# Shaping a minibinder against a PhiRv1 phage protein

The target was a PhiRv1 phage protein from Mycobacteriaceae, possibly a single domain of it. Its binding site was mostly helical, mixed hydrophobic and charged side chains, and ran into a loop near the C-terminus.

Target sequence: MSRAIKARGRLGNAARNSPDQVDDRRRDLIEAKAADYIEKVLAQRPPLTDEQRNRLAELLRPVRKGGA

Starting binder, a helical protein of 79 residues: DEIDELMEFLETDPEPTLEDLIKKMLRIMRRMGVSEKKTNRFKRRLREVVMKGEITPEVLTERFREFLEIVLEHYEENQ

Here is the predicted structure of the unmutated complex.
């Protein structure tokens, strides 16, 4: 059973039985879904090529200033 | 809201890629109005991982947690 399936079940239980925990269980679900997503990304892909790494690095270049 | 959009993206993307994940995270921070300072800190830390070329599930998951902390803190501040 995946992390996301377990976390979704806990969210559903909180919504029915513990509404004050719903926000925390949503966080848990998001983290679980991201972990599953990341595992899929890394399990299916070869190591990044230089071209792919350069493209990602450009996406992640810090913004110094928008107009000032 | 942007958090619901993130969950839908993570659940329904039929072809997971690192680029799509990064673009979504950056888009969410921009749409929520996360400060440039916090966004740049996140970008720098993730860029370091990408440039080293050693990308592991553990490292990426930790960087995602940093992203989530930033956006949830910002969301809470604007409630």
């Amino acid at each position: 059973m995946s992390r996301a399936i377990k976390a979704r079940g806990r969210l559903g239980n909180a919504a029915r039985n513990s509404p004050d925990q719903v926000d925390d269980r949503r966080r848990d679900l998001i983290e679980a879904k991201a972990a599953d997503y990341i595992e899929k990304v890394l399990a299916q892909r070869p190591p990044l090529t230089d071209e792919q790494r350069n493209r990602l690095a450009e996406l992640l270049r810090p913004v110094r200033k928008g107009g000032a | 809201d942007e958090i619901d959009e993130l969950m839908e993206f993570l659940e329904t993307d039929p072809e997971p890629t690192l680029e799509d994940l990064i673009k979504k995270m950056l888009r969410i921070m921009r749409r929520m109005g996360v400060s440039e300072k916090k966004t740049n800190r996140f970008k720098r830390r993730l860029r370091e991982v990408v440039m080293k070329g050693e990308i592991t599930p553990e490292v990426l998951t930790e960087r995602f947690r940093e992203f989530l902390e930033i956006v949830l803190e910002h969301y809470e501040e604007n409630q």

All structures and outcomes here were computed, by predicting each complex and scoring its interface, rather than measured. Each round made several changes to the binder and compared the result with the reference, the best design so far.

## The target's central helix

Round 1 introduced p.Leu10Phe, p.Leu18Ile and p.Leu21Phe, and scored level with the starting design, which remained the reference. Phe10 still lay against target Lys33, Ala34 and Tyr37, Phe21 against target Tyr37 and Ile38, and Ile18 against target Leu56. These hydrophobic replacements seemed tolerated but found no new partners.

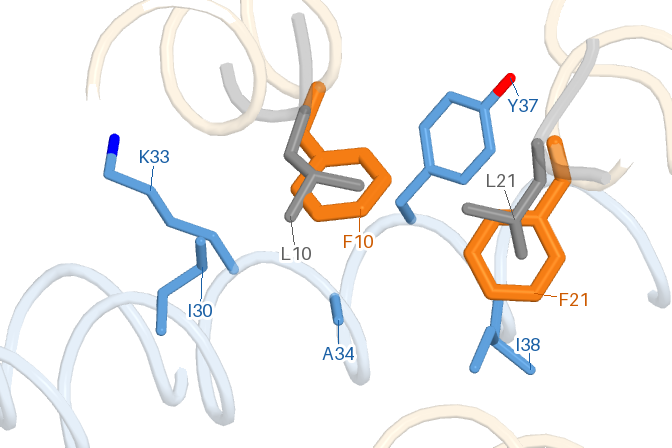
Changes p.Leu10Phe and p.Leu21Phe near target Lys33, Ala34, Tyr37 and Ile38, with old side chains gray, new ones orange and target residues blue. Dashes in these pictures mark polar contacts in a single prediction; the text counts only contacts that most of the models share.

With p.Thr56Trp, p.Leu68Tyr and p.Leu72Asp, round 2 also came out about even and was set aside. In the binder's fourth helix, Tyr68 kept target Ile30 but traded Glu31 for Arg27, which Asp72 no longer touched. The tyrosine may have compensated for that loss. Trp56, like the threonine, only grazed target Leu42.

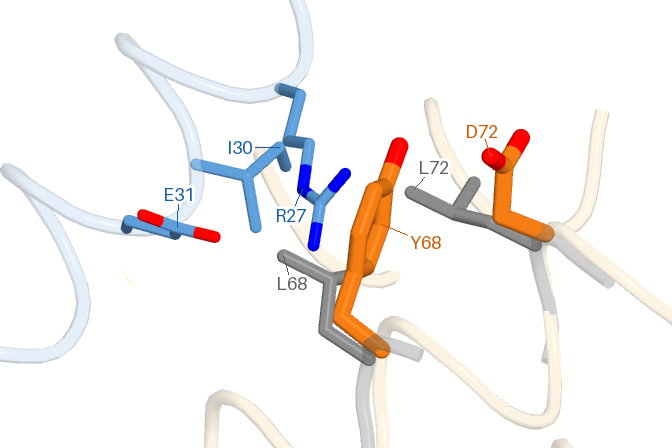
Changes p.Leu68Tyr and p.Leu72Asp beside target Arg27, Ile30 and Glu31.

## The target's C-terminal helix and loop

Round 3 combined p.Glu36Gln, p.Asn40Gly and p.Met51Gln in the binder's third helix, leaving the score little changed and the reference in place. Glycine gave up the asparagine's contact with target Pro62 and its hydrogen bond to the target Val63 backbone. Gln36 found no lasting partner, while Gln51 settled against target Ala57, perhaps offsetting the loss.

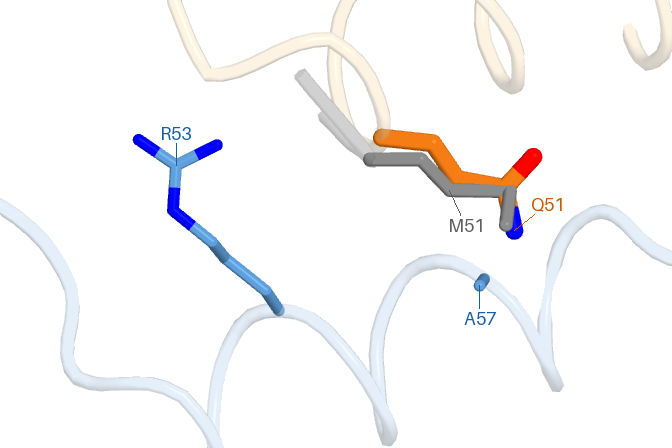
Change p.Met51Gln near target Arg53 and Ala57.

## Around target Ile30 and Leu60

In round 4, p.Leu6Glu and p.Phe64Ile were inferior by the score and were dropped. Binder Leu6 and Phe64 had both covered target Ile30, with Phe64 also reaching Ala34. Glu6 disengaged, and the smaller Ile64 touched target Ile38 instead. Thinning this hydrophobic cover was a plausible cause, though neither change was tested alone.

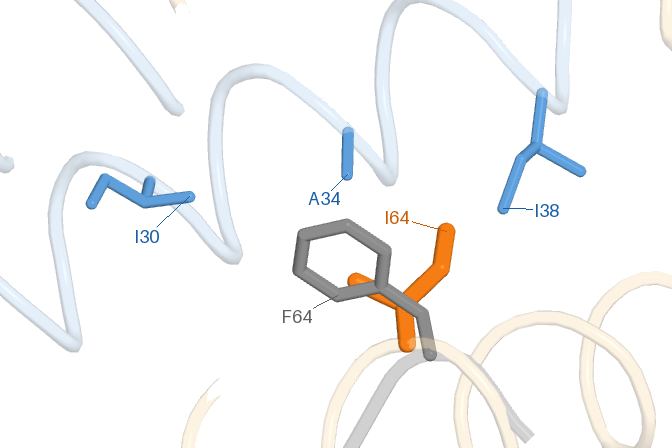
Change p.Phe64Ile among target Ile30, Ala34 and Ile38.

Round 5 paired p.Leu46Phe with p.Tyr75Glu and came out ahead in the prediction, becoming the reference. Phe46 offered target Leu60 a broader nonpolar surface than leucine had. In the binder's fourth helix, Glu75 formed a salt bridge with target Arg26, where tyrosine had made no stable contact. Either could have helped.

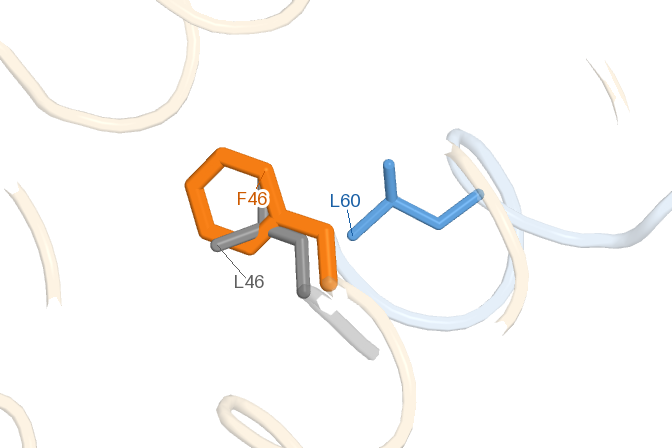
Change p.Leu46Phe against target Leu60.

## The polar edges of the site

The changes of round 6, p.Glu36Gln and p.Thr61Glu, improved the modelled interface and were carried forward. Gln36 kept the contact with target Val63 and added a hydrogen bond to its backbone; unlike glutamate, an amide can donate one. Thr61 had only brushed target Ile38, whereas Glu61 paired with target Arg3 and rested on Ala35. The same glutamine had made no such bond in round 3, so it may have needed binder Asn40 nearby.

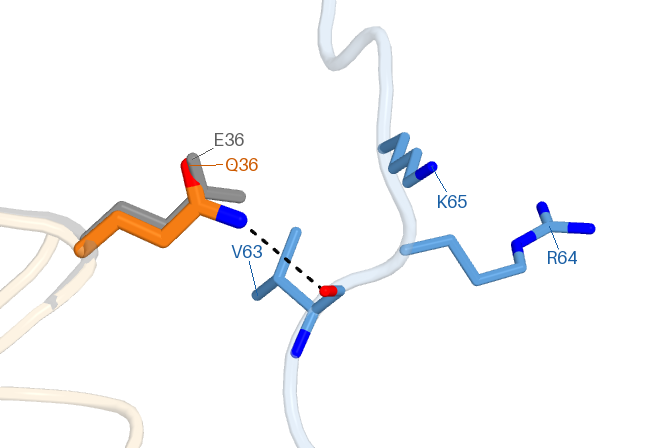
Change p.Glu36Gln beside target Val63, Arg64 and Lys65.

Round 7 tried p.Met7Glu and p.Pro57Lys, which tied with the reference and were not kept. In the binder's first helix, Glu7 gained salt bridges to target Arg26 and Lys33 but lost methionine's contact with Leu29. Lys57 exchanged packing on target Leu42 for a salt bridge to Glu39, while approaching the similarly charged Arg3. New ion pairs apparently only balanced these costs.

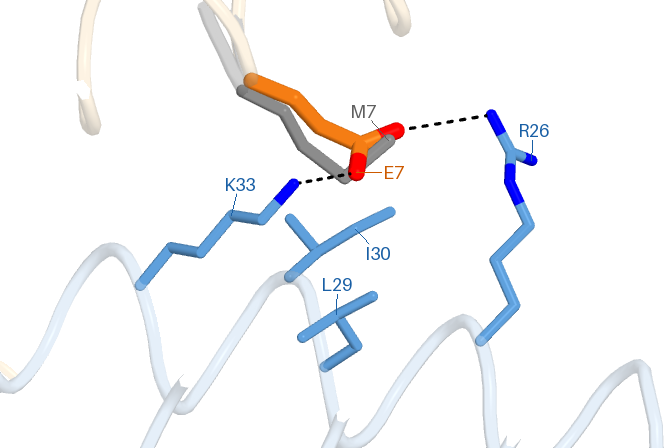
Change p.Met7Glu among target Arg26, Leu29, Ile30 and Lys33.

For round 8, p.Asp13Asn and the reversion p.Gln36Glu made no clear difference, so the reference stood. Asn13, in a binder loop, still touched target Tyr37 but lost the hydrogen bond to it, and Glu36 lost the bond to the target Val63 backbone. Neither bond appeared essential.

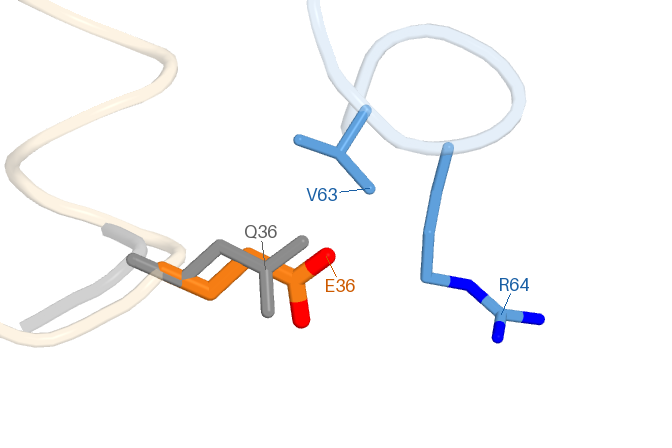
Change p.Gln36Glu near target Val63 and Arg64.

## Around target Leu42 and Arg61

Round 9 brought p.Asp4Glu, p.Lys43Arg and p.Pro57Met, scored above the reference and replaced it. Arg43 retained lysine's contact with target Leu60 and hydrogen-bonded to the backbone of target Leu59 and Arg61; a guanidinium group suits the exposed carbonyls at a helix end. Proline had touched only target Leu42, but the longer, flexible Met57 also spread across Ala35, Ile38 and Glu39. Both were plausible contributors, even as binder Glu61 lost its contacts. Glu4, like aspartate, hardly reached target Arg26.

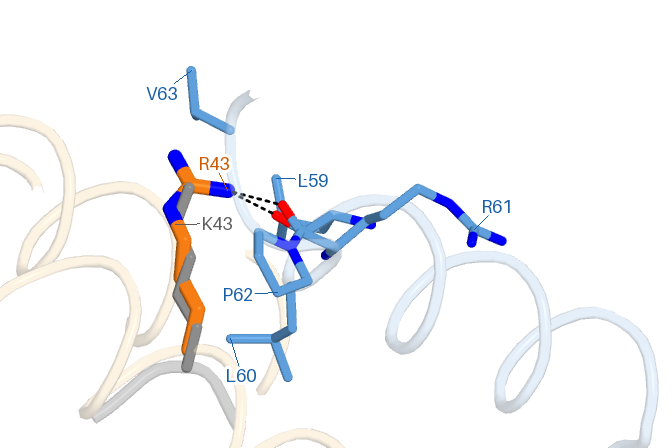
Change p.Lys43Arg beside target Leu59, Leu60 and Arg61.

With p.Phe9Val, p.Met57Arg and p.Arg65Tyr in round 10, the modelled interface deteriorated sharply, and the variant was discarded. Val9 largely withdrew from target Tyr37, where phenylalanine had rested. Arg57 paired with target Glu39 but left Ala35 and Ile38 and sat near the positive Arg3. Tyr65 touched target Glu31 but could not keep arginine's salt bridge. Any of these losses might have mattered.

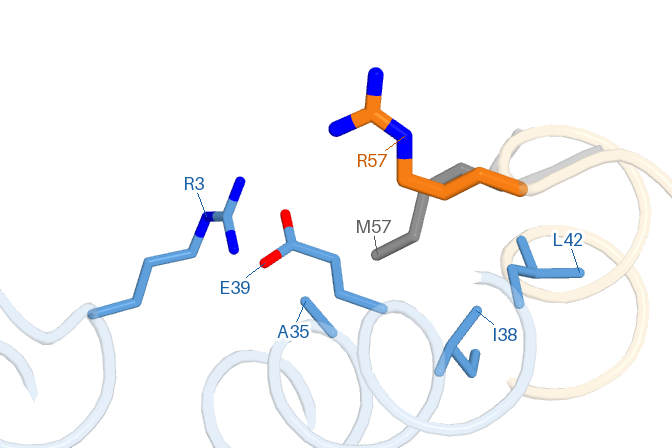
Change p.Met57Arg near target Arg3, Ala35, Ile38, Glu39 and Leu42.

## The target's basic side chains

Round 11, comprising p.Glu11Met and p.Leu72Tyr, came out behind and was not adopted. Glu11, in the binder's first helix, had formed salt bridges with target Arg8 and Lys33; neutral methionine merely leaned on Lys33. Because Tyr72 preserved leucine's contact with target Arg27, the missing charge was the likelier explanation.

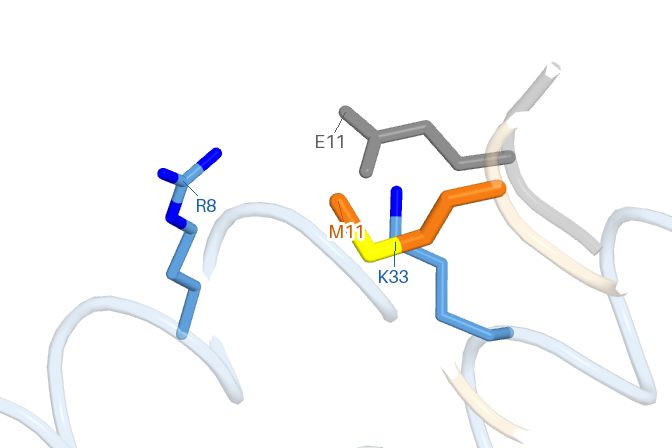
Change p.Glu11Met facing target Arg8 and Lys33.

In round 12, p.Arg45Ser and p.Val50Ile roughly matched the reference without displacing it. Binder position 45 stayed clear of the target with either side chain. Ile50 reproduced valine's packing on target Arg53 and Leu56 and its backbone hydrogen bond to Arg53, so the extra carbon seemed to add little.

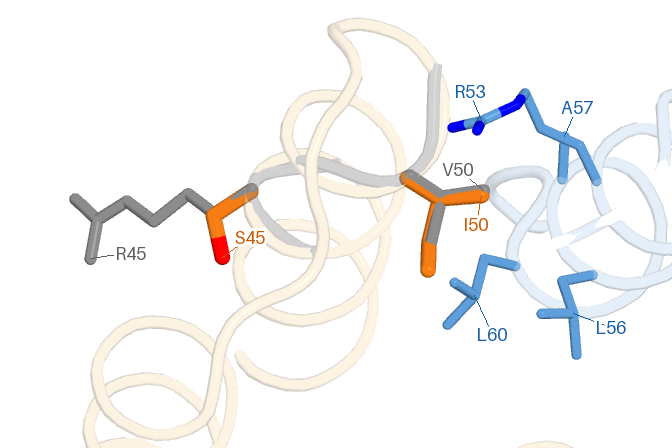
Changes p.Val50Ile and p.Arg45Ser, shown with target Arg53, Leu56, Ala57 and Leu60.

Round 13 made p.Glu4Gln and p.Glu75Gln; the score held steady, and the reference was retained. By then both glutamates only skimmed target Arg26, and neither glutamine engaged it. The salt bridge seen in round 5 had already faded, which may explain why removing these charges mattered so little.

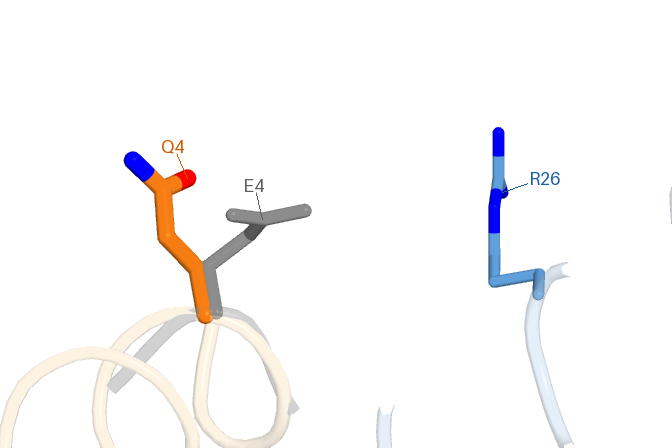
Change p.Glu4Gln near target Arg26.

## Around target Ala34, Tyr37 and Ala57

The round 14 variant, p.Leu10Met with p.Arg47Leu, scored below the reference and was rejected. Met10 kept leucine's partners, target Lys33, Ala34 and Tyr37. Leu47 still touched target Ala57 and Leu60, but lost arginine's hydrogen bond to the Ala57 backbone and its packing on Arg61. Those contacts may have been worth more than relief from the neighboring positive charge.

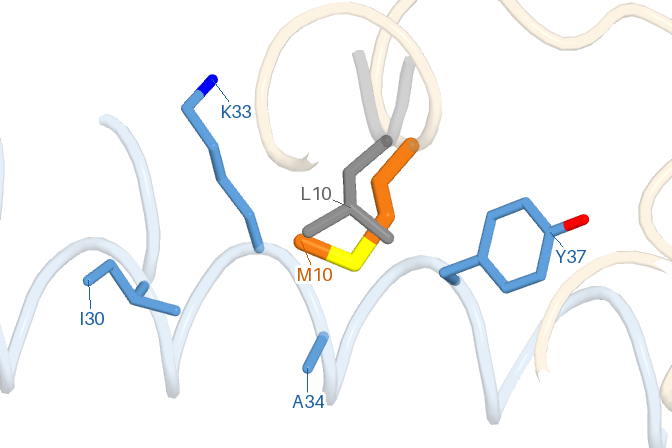
Change p.Leu10Met against target Lys33, Ala34 and Tyr37.

Round 15 combined p.Leu10Tyr, p.Asp20Arg and p.Leu68Lys, fell far behind in the prediction and was abandoned. Tyr10 lost contact with target Lys33, and binder Thr17 lost its backbone hydrogen bond to target Tyr37. Lys68 gained a salt bridge to target Glu31 but stopped covering Ile30. Position 20 remained peripheral. Since phenylalanine had been tolerated at position 10, an aromatic ring alone was an unlikely cause.

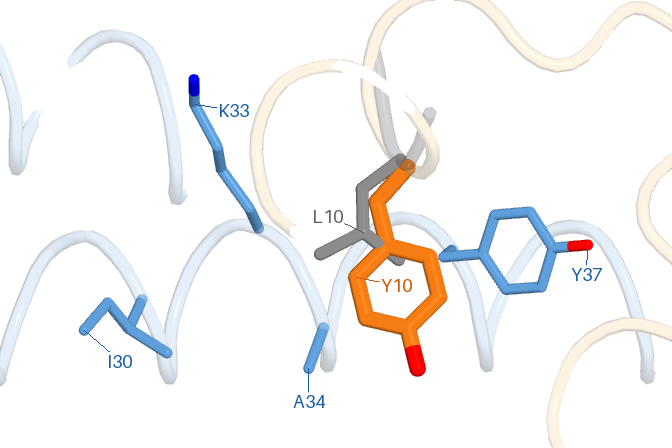
Change p.Leu10Tyr near target Ile30, Lys33, Ala34 and Tyr37.

In round 16, p.Leu10Ile, p.Glu11Gln and p.Asn40Ala were markedly inferior by the score and were left out. Beta-branched Ile10 no longer reached target Ala34. Gln11 offered only a hydrogen bond to target Lys33 in place of the salt bridges. Ala40 released target Pro62 and Val63, and binder Gln36 lost its bond to Val63 too. Removing Asn40 had been tolerated in round 3, before the glutamine made that bond, so its share of the decline was uncertain.

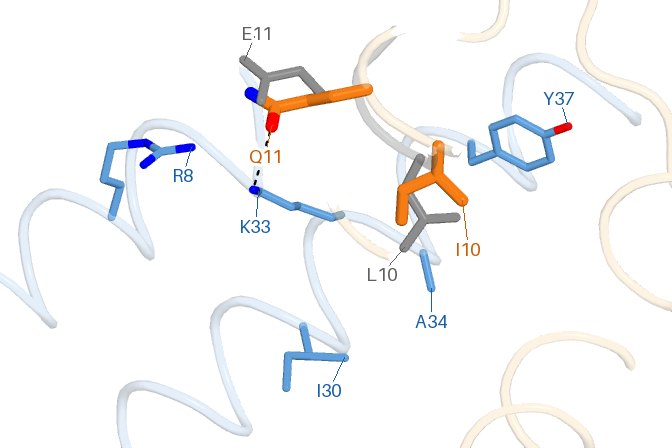
Changes p.Leu10Ile and p.Glu11Gln near target Arg8, Lys33, Ala34 and Tyr37.

## The whole interface

The best design was the round 9 reference, which scored far above the start. It carried p.Asp4Glu, p.Glu36Gln, p.Lys43Arg, p.Leu46Phe, p.Pro57Met, p.Thr61Glu and p.Tyr75Glu.

Final binder: DEIEELMEFLETDPEPTLEDLIKKMLRIMRRMGVSQKKTNRFRRRFREVVMKGEITMEVLEERFREFLEIVLEHEEENQ

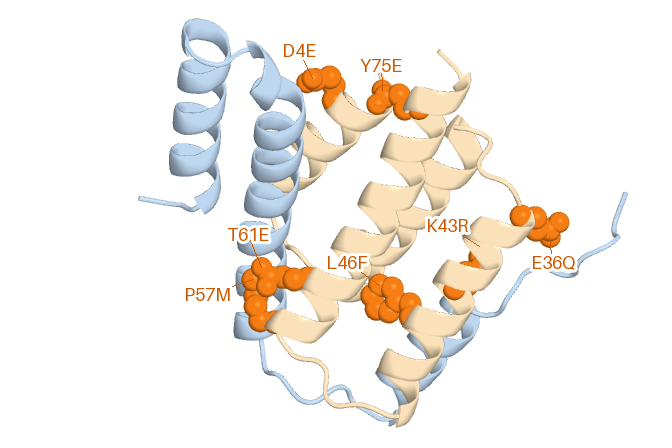
The final complex, with the target pale blue, the binder pale orange and side chains differing from the start as orange spheres.

Although no change was tested alone, the predictions favored hydrophobic cover of both main target helices. Binder Leu6, Phe64 and Leu68 lay on target Ile30, Phe9 and Leu10 on Tyr37, Met57 on Ile38 and Leu42, and Phe46 on Leu60. Around that core they favored an acid at binder position 11 facing target Arg8 and Lys33, and arginine at 65 facing target Glu31. Hydrogen-bond donors suited the target backbone from Ala57 to Val63, chiefly binder Arg43 and Arg47, with weaker evidence for Gln36 and Asn40.

The predictions argued against shrinking binder Phe9 or Phe64, neutralizing Glu11, replacing Arg47 with leucine, or trading the cover of target Ile30 for charge. An added salt bridge did not by itself ensure a better predicted interface.